# Swapping side chains in a nanobody against a ferritin-like protein

The target is a bacterial ferritin-like domain-containing protein.

Target sequence: MTLDHPQLVKSLRLAYSAEKAAAFAYIGHAGSVKSQEEKAAIKQIEDDEWGHRETVLTILEQYDIPISRYYEVKYHVIGKIISISCYVIGWFMPYYFAGRLESGNVCEYFVMMHYFNDLGITEHDAALYEMGMKEKEHEIYFQKSLETNRLLPLFEKIFGWGKESSYNDIDLENRYSLEASKAYCRKEKR

Starting nanobody, numbered sequentially along the chain: QVQLVESGGGLVQTGGSLRLSCAASGRLDDNYIMGWFRQAPGKEREFVSSILLSSGVTFYANSVKGRFTISRDNAKNTVYLQMNSLKAEDTAVYYCAAMPISSASTNDAEAYKYWGQGTQVTVSS

Modelled complex:
């Protein structure tokens, strides 16, 4: 069975490779922090990303969508570079940019659910919703870790995390939050 | 080990209502989704409804939207299926089931790890 939705197909193929980059980044991040509590938390986030990658693969296989070798190579390299950089750039920068990346990723899974629903396909709703919510939980972890750090106001001025998005804005009880979340989702400036 | 036990099935007239219950003998953690399948004679088992144990978010098959409501208790041990405006085509054995939330598809019966024995629902005209 094929999906007649080019944006959805691209999003799935991209997500498969991007989850690998995220997992590699978190390997380096966990290795670079000193606290065992932080290492364990970041390791759990890495494991979540590998799980997301497997779930996306299952969906790709169901619809006979080939993985992108270009994305796989690109994000493999990006992930390894970020992983190594965690050991050089200090404690703050990996935390800040992980949180910023996570805030951007929440919407990707919610938008995929919307694309599937446009095709009348709802069987993936639970998995996609959970993956999006897990990305939000990751973002909140990084937000809380940084909320009193003196570097945060400066980095927010330069890079902008969109930290005004709150956990309460996502309605965990109702699929109507998909439409609201899509309208609210951060528009990244290129 | 988790065992699922359904109850509440029976005979009801068209347009009537029934409430099914599914009690878990062990505790499922927040990484599971619980739901209902049904199997009519001569048909394949079909997805009816499911609920995330973590958040309480619900999902429905198109054939039952607006008529059936799935819910859970606060202890997350019991799941309910309120079936209203019943039709003859709703006649089936209803099964409670649970699967890991990491599974990609709620419609894939093979993803469901735990199953109940089933309860008969018969809708007569």
């Amino acid at each position: 069975m094929t999906l007649d939705h080019p944006q959805l197909v691209k999003s799935l193929r991209l997500a498969y490779s991007a989850e690998k980059a995220a997992a590699f980044a978190y390997i380096g991040h966990a290795g670079s922090v000193k606290s065992q509590e932080e290492k364990a938390a970041i390791k759990q986030i890495e494991d979540d990303e590998w799980g997301h990658r497997e779930t996306v693969l299952t969906i790709l296989e169901q619809y006979d969508i080939p993985i992108s070798r270009y994305y796989e190579v690109k994000y493999h390299v990006i992930g390894k570079i970020i992983s190594i950089s965690c050991y050089v750039i200090g404690w703050f920068m990996p935390y800040y940019f992980a949180g910023r990346l996570e805030s951007g990723n929440v919407c990707e899974y919610f938008v995929m659910m919307h694309y599937f629903n446009d095709l009348g396909i709802t069987e993936h709703d639970a998995a996609l919703y959970e993956m999006g919510m897990k990305e939000k939980e990751h973002e909140i972890y990084f937000q809380k870790s940084l909320e009193t750090n003196r570097l945060l106001p400066l980095f927010e001025k330069i890079f902008g995390w969109g930290k005004e998005s709150s956990y309460n804005d996502i309605d965990l009880e109702n699929r109507y939050s998909l439409e609201a979340s899509k309208a609210y989702c951060r528009k990244e400036k290129r | 080990q988790v065992q699922l036990v359904e109850s509440g099935g029976g005979l009801v007239q068209t347009g009537g209502s029934l409430r099914l219950s599914c009690a878990a003998s062990g505790r499922l953690d927040d990484n599971y989704i619980m739901g209902w399948f049904r199997q009519a004679p001569g048909k394949e088992r079909e997805f009816v409804s499911s609920i995330l144990l973590s958040s309480g978010v619900t999902f429905y098959a198109n054939s039952v939207k607006g008529r059936f409501t799935i819910s859970r208790d606060n202890a997350k041990n019991t799941v309910y299926l309120q079936m209203n405006s019943l039709k003859a085509e709703d006649t089936a054995v209803y099964y409670c089931a649970a699967m890991p939330i990491s599974s990609a598809s709620t419609n894939d019966a093979e993803a469901y790890k735990y199953w109940g024995q089933g309860t008969q629902v018969t809708v007569s005209s």

All structures and outcomes here are computed, not measured, with each effect judged by comparing predicted interfaces.

## Phe59 to Gly

The first variant changes the nanobody's Phe59, in CDR2, to Gly. The starting design has no reliable placement on the target, so Phe59 has no known partners.

The swap is predicted to diminish binding and is dropped. The variant also lacks a dependable pose, so contacts cannot explain the loss.

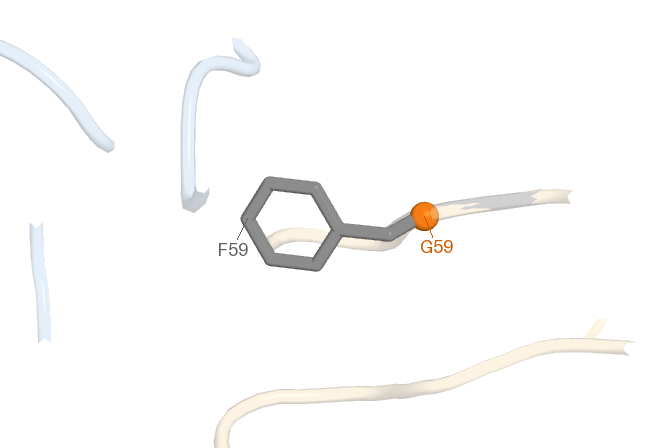
Phe59 to Gly, with no target residue near enough to draw; close-ups show the old side chain in gray, the new one in orange and target residues in blue. Each close-up shows one of several predicted models, with close polar atoms joined by dashes; the discussion ignores those that don't recur across predictions.

## Thr58 to Trp and Ile101 to Arg

The nanobody's Thr58 in CDR2 becomes Trp, and Ile101 in CDR3 becomes Arg. Neither old residue has contacts we can trust.

Predicted affinity falls, and both swaps are discarded. With the nanobody still unplaced, neither the added bulk nor the added charge can be singled out.

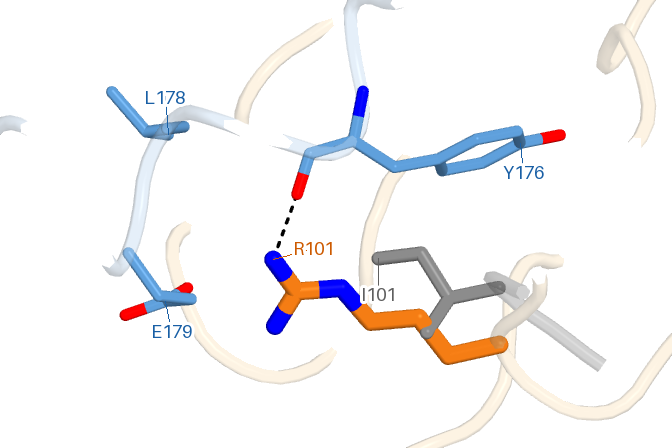
Ile101 to Arg, shown with target Tyr176, Leu178 and Glu179.

## Ser102 to Tyr

Ser102, a small CDR3 residue with no established partner, becomes Tyr.

This variant is expected to be a weaker binder, so Ser stays. Its position on the target is too uncertain to say why.

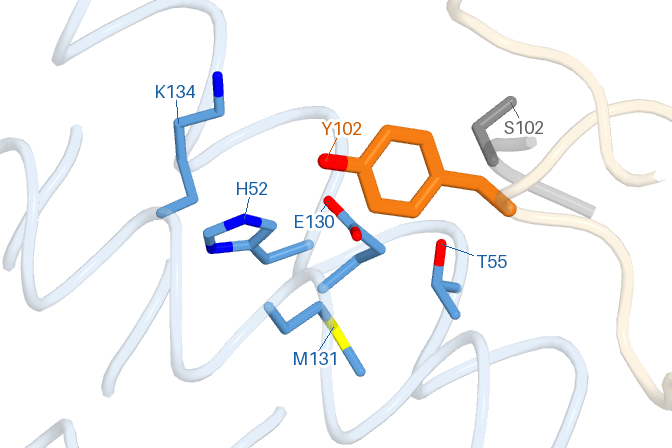
Ser102 to Tyr, shown with target His52, Thr55, Glu130, Met131 and Lys134.

## Phe59 to Leu and Ala104 to Ser

This variant pairs Phe59 to Leu in CDR2 with Ala104 to Ser in CDR3. What the old residues touch is unknown.

The modelled interface deteriorates, and the starting design remains the parent sequence. Again, there is no trustworthy pose to interpret.

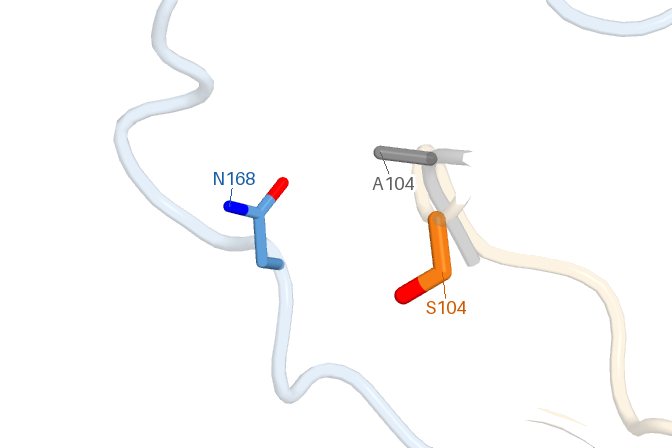
Ala104 to Ser, shown with target Asn168.

## Gly56 to Phe

Gly56 in CDR2, also without defined contacts, becomes Phe.

The change is computed to be unfavorable and is set aside. Glycine allows loop shapes that other residues resist, but without a settled pose that explanation is only a guess.

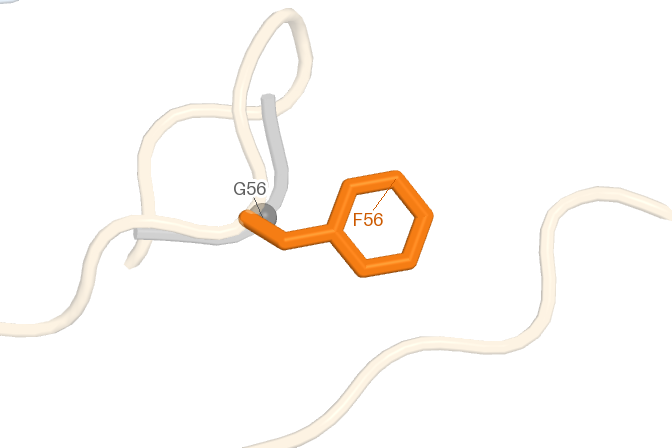
Gly56 to Phe, with no target residue in range.

## Ser105 to Asn

Ser105 in CDR3 becomes Asn. Like its neighbors, the serine has no assignable target partner.

The swap is predicted to boost binding greatly, and this variant becomes the parent sequence. The nanobody now takes a well-defined position, with Asn105 lying against target Glu123 and hydrogen bonding to it. Asn reaches farther than Ser, and its amide can both donate and accept hydrogen bonds. That probably helps anchor CDR3 at the target loop just before the helix that starts at His124.

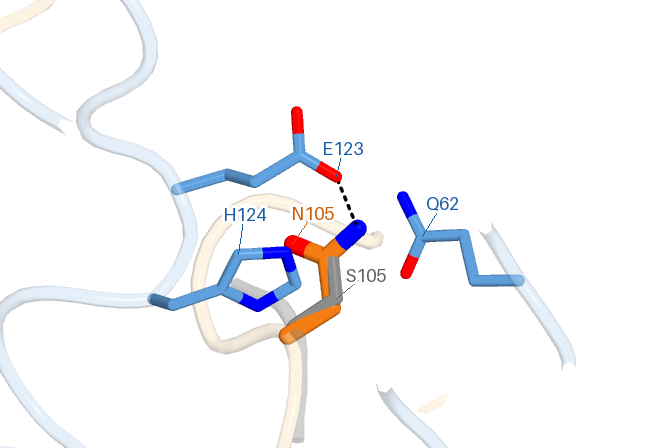
Ser105 to Asn, shown with target Gln62, Glu123 and His124.

## Val57 to Lys

Next comes Val57 to Lys in CDR2. In the parent sequence, the valine rests against target Tyr129.

Predicted affinity rises, and Lys57 is carried forward. It keeps the Tyr129 contact and adds a salt bridge to Glu173, on a target loop. Lysine likely suits the spot because its hydrocarbon stem can lie along a ring while its charged tip reaches an acid.

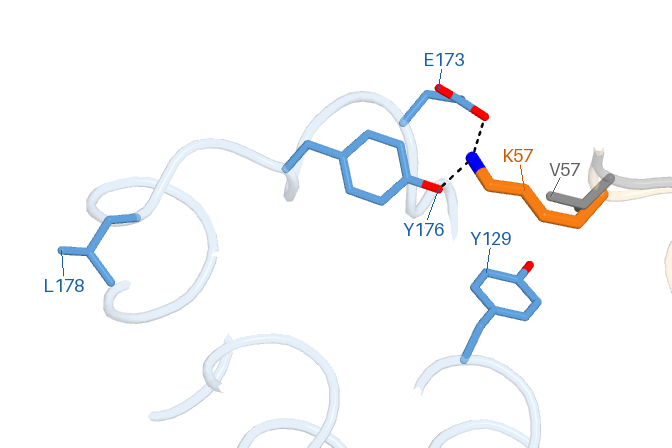
Val57 to Lys, shown with target Tyr129, Glu173, Tyr176 and Leu178.

## Leu52 to Tyr and Thr106 to Ser

Leu52 in CDR2 becomes Tyr, and Thr106 in CDR3 becomes Ser. The leucine touches target Tyr129. The threonine contacts target Ala126 and shares a backbone-to-backbone hydrogen bond with target Glu123.

The modelled interface deteriorates sharply, so the pair is rejected. The nanobody no longer has a reliable pose. A tyrosine may be too large for the space beside the target helix, though this variant cannot separate that from the loss of the threonine's methyl group.

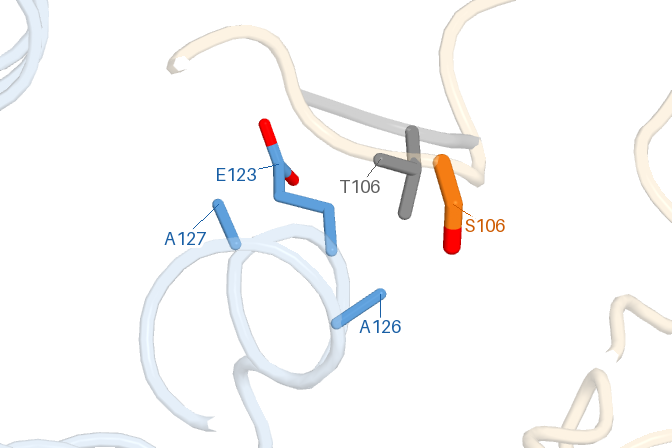
Thr106 to Ser in an overlay of the two designs, with target Glu123, Ala126 and Ala127.

## Ser55 to Thr and Phe59 to Leu

Both swaps here are in CDR2: Ser55 to Thr and Phe59 to Leu. Ser55 only grazes target Tyr129, while Phe59 lies over target Asp125 and Ala126.

The result is expected to be a much weaker binder, and neither swap is kept. The defined pose disappears. Leu may cover the helix less well than a flat ring, or the branched Thr may disturb the loop, or both.

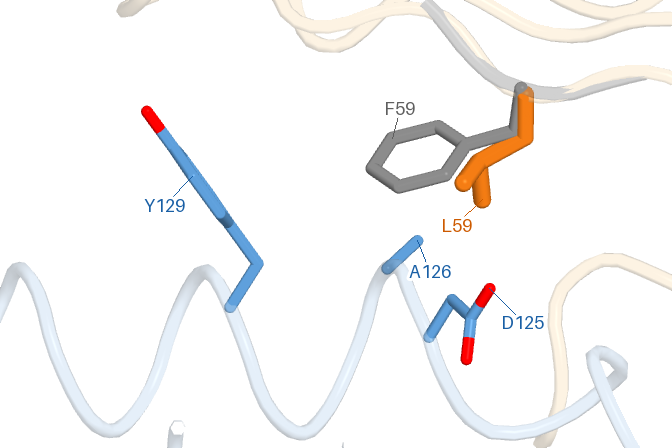
Phe59 to Leu in an overlay of the two designs, with target Asp125, Ala126 and Tyr129.

## Thr106 to Ser and Asn107 to Tyr

Two CDR3 neighbors change together, Thr106 to Ser and Asn107 to Tyr. Thr106 has its backbone bond to target Glu123 and its contact with Ala126, and Asn107 leans on the same glutamate.

The pair is computed to be favorable, and both swaps join the parent sequence. Ser106 gives up target Ala126 but retains the backbone bond. Tyr107 touches target Glu123 and Thr122 and hydrogen bonds to the threonine. Elsewhere, the nanobody's Leu52 gains contacts with target Ala126 and Glu130, and its Ile101 with target Ala127.

The ring may cover more of the target loop while the smaller serine lets the nanobody settle closer, but the credit cannot be divided. Since Ser106 is tolerated here, Tyr52 looks the likelier cause of the earlier loss.

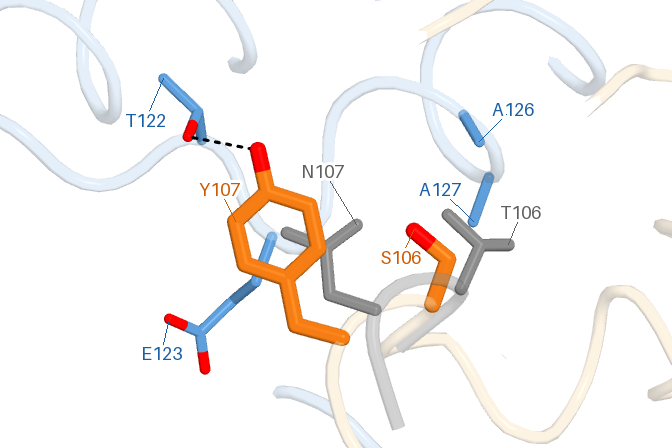
Thr106 to Ser and Asn107 to Tyr, shown with target Thr122, Glu123, Ala126 and Ala127.

## Ile33 to Tyr

Ile33 in CDR1 becomes Tyr. The isoleucine makes only glancing contact with target Ala126 and Ala127.

Predicted affinity falls steeply, and Ile33 stays. The variant cannot be placed reliably. Two alanines let a binder come very close to a helix, so there is probably no room for a ring here. A light contact need not mean spare space.

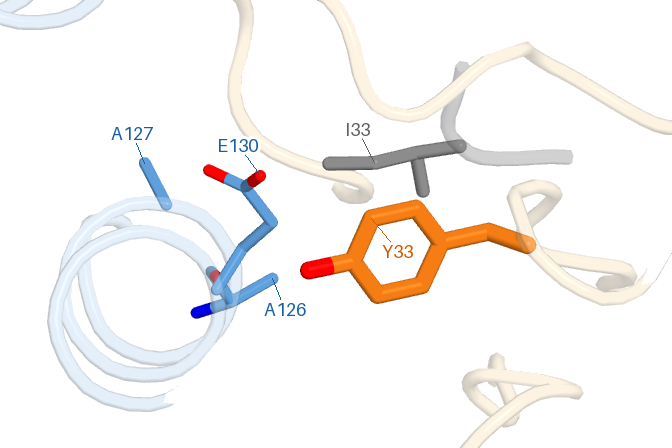
Ile33 to Tyr, shown with target Ala126, Ala127 and Glu130.

## Ile101 to Val

Ile101 in CDR3, which sits against target Ala127 and Glu130, is shortened to Val.

Predicted binding is about the same, and the parent sequence keeps Ile. Valine reaches both of the same target residues, suggesting that either branched, nonpolar side chain is enough.

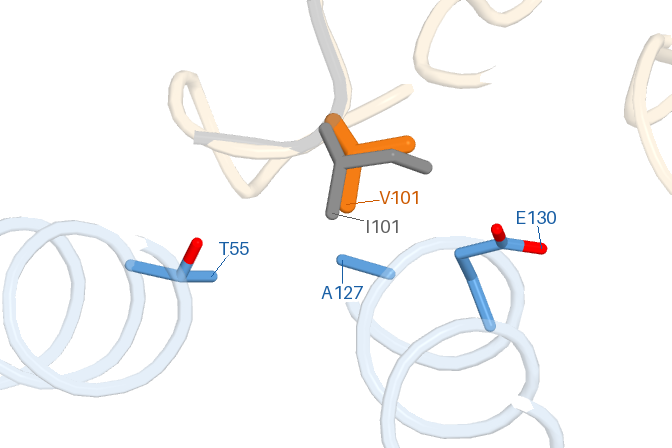
Ile101 to Val, shown with target Thr55, Ala127 and Glu130.

## Asn31 to Lys

Asn31 in CDR1 has no consistent contact with the target. This variant makes it Lys.

The modelled interface is essentially unchanged, so the swap is not adopted. Lys31 brushes target Gln44 and Asp48 without forming a salt bridge. Such a loose approach to an acid probably adds little.

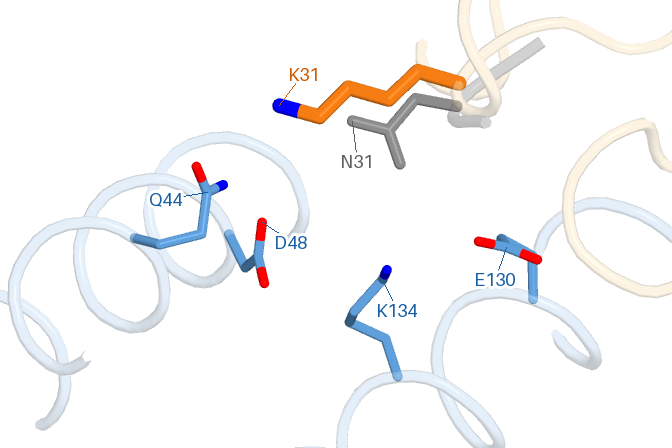
Asn31 to Lys, shown with target Gln44, Asp48, Glu130 and Lys134.

## Ser55 to Ile

Ser55 in CDR2, which just skims target Tyr129, becomes Ile.

This is predicted to diminish binding severely, and Ser is retained. The nanobody loses its settled pose. Ile and the earlier Thr both branch next to the backbone, so this part of the loop may tolerate branching poorly, although Thr was only tried alongside another swap.

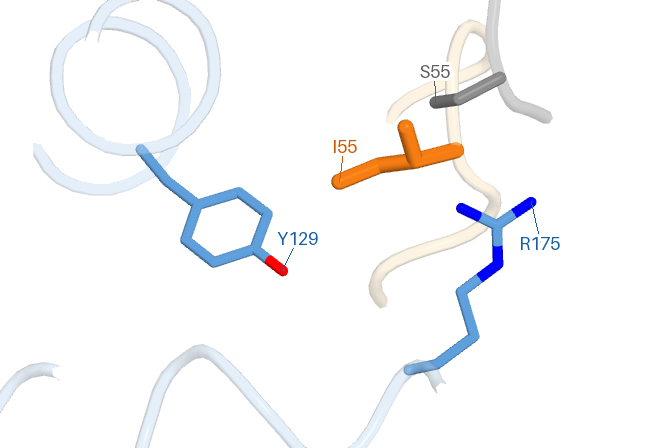
Ser55 to Ile, shown with target Tyr129 and Arg175.

## Lys57 to Gly and Asn105 to Val

Lys57 in CDR2 becomes Gly, and Asn105 in CDR3 becomes Val. In the current parent sequence, Lys57 lies along target Tyr129. Asn105 hydrogen bonds to target Glu123 and touches both it and His124.

The combination is computed to be highly unfavorable and is discarded. No dependable pose remains. Gly has no side chain to offer the tyrosine, and Val's side chain cannot hydrogen bond, so either loss could be responsible.

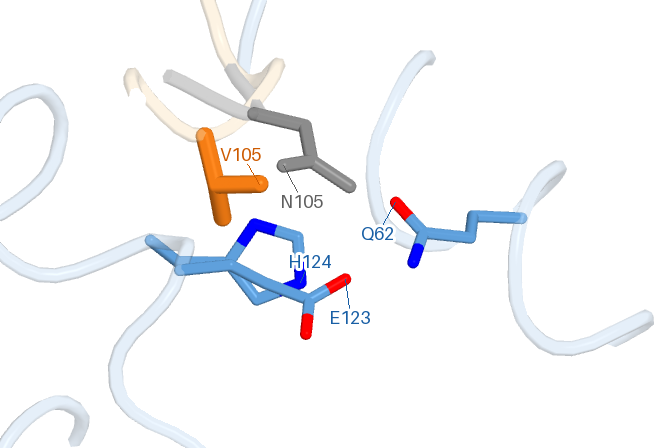
Asn105 to Val in an overlay of the two designs, with target Gln62, Glu123 and His124.

## Lys113 to Glu

Lys113 to Glu reverses a charge late in CDR3, where the lysine has no lasting target contact.

Predicted affinity holds roughly level, and Lys113 remains. The glutamate finds no steady partner either, which likely explains why the charge matters so little.

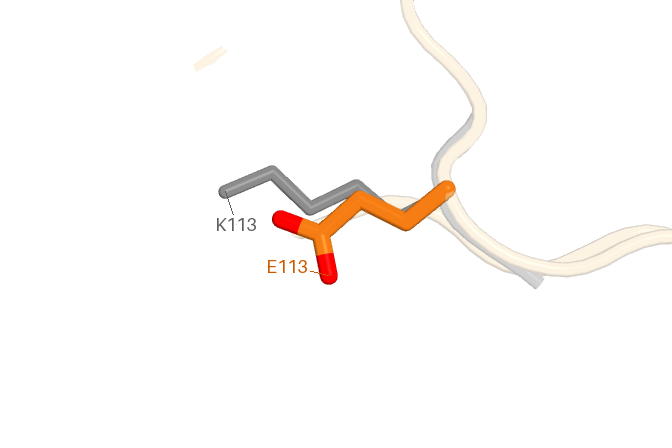
Lys113 to Glu, with no target residue close enough to appear.

## Leu52 to Ile and Tyr107 to Ile

Leu52 in CDR2 and Tyr107 in CDR3 both become Ile. Leu52 spans target Ala126, Tyr129 and Glu130. Tyr107 covers target Thr122 and Glu123, with a hydrogen bond to the threonine.

This variant is expected to be a weaker binder, so the parent sequence stands. Ile52 misses target Tyr129, and Ile107 keeps only target Glu123, losing the hydrogen bond. The nanobody's Asn105 also slips away from target His124. Both isoleucines seem to lack the necessary reach, though their separate costs are unknown.

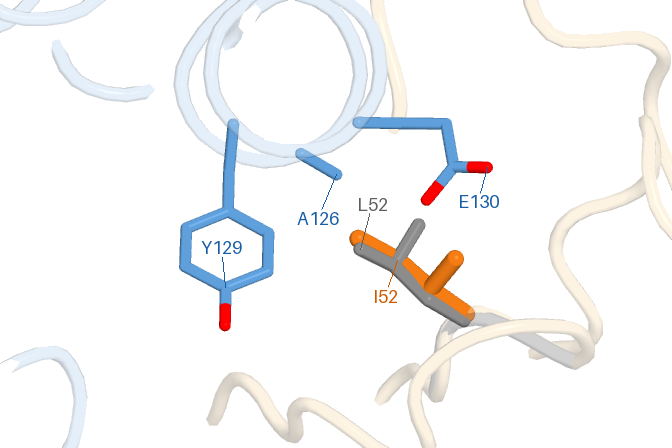
Leu52 to Ile, shown with target Ala126, Tyr129 and Glu130.

## The resulting design

The best design carries Val57 to Lys, Ser105 to Asn, Thr106 to Ser and Asn107 to Tyr. It has a well-defined modelled interface and is expected to be a much stronger binder than the start.

Its sequence: QVQLVESGGGLVQTGGSLRLSCAASGRLDDNYIMGWFRQAPGKEREFVSSILLSSGKTFYANSVKGRFTISRDNAKNTVYLQMNSLKAEDTAVYYCAAMPISSANSYDAEAYKYWGQGTQVTVSS

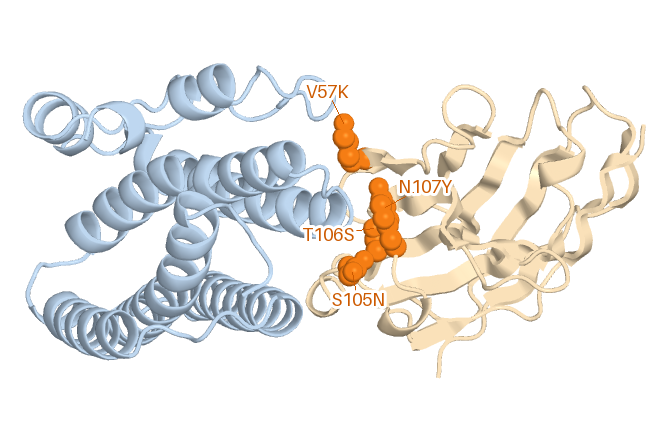
The whole complex, with the target in pale blue, the nanobody in pale orange and the changed side chains as orange spheres.

## What this target wants from a binder

The predictions favor a binder that holds the target's Thr122 and Glu123 loop with hydrogen bonds and fits closely along the following helix. On the nanobody, Asn105 provides the clearest single gain, bonding to target Glu123. Position 106 bonds to that residue through its backbone, as either Ser or Thr, and Tyr107 offers a ring and a hydrogen bond to target Thr122.

Along the helix, from target Asp125 to Glu130, the favored side chains are mostly nonpolar and closely sized: Leu at nanobody position 52, Phe at 59, and Ile or Val at 101. The nanobody's Ser54 adds a hydrogen bond to target Glu130. Its small Ser102 and Ala104 meet another target helix at Glu54, Thr58 and Ile59, and their backbones bond to target Thr58 and His124, respectively.

Lys is favored over Val at nanobody position 57, beside target Tyr129. In the final model, however, the salt bridge to target Glu173 comes from framework Lys65, so a nearby positive charge may matter more than one exact pairing.

The predictions argue against Tyr at nanobody position 33 and Ile at 55, despite the light contacts at both sites. They also disfavor Tyr or Ile at 52, Leu at 59 and nonpolar replacements at 105 and 107, though all of these come from paired swaps. Changing the charge at 31 or 113 is expected to do little.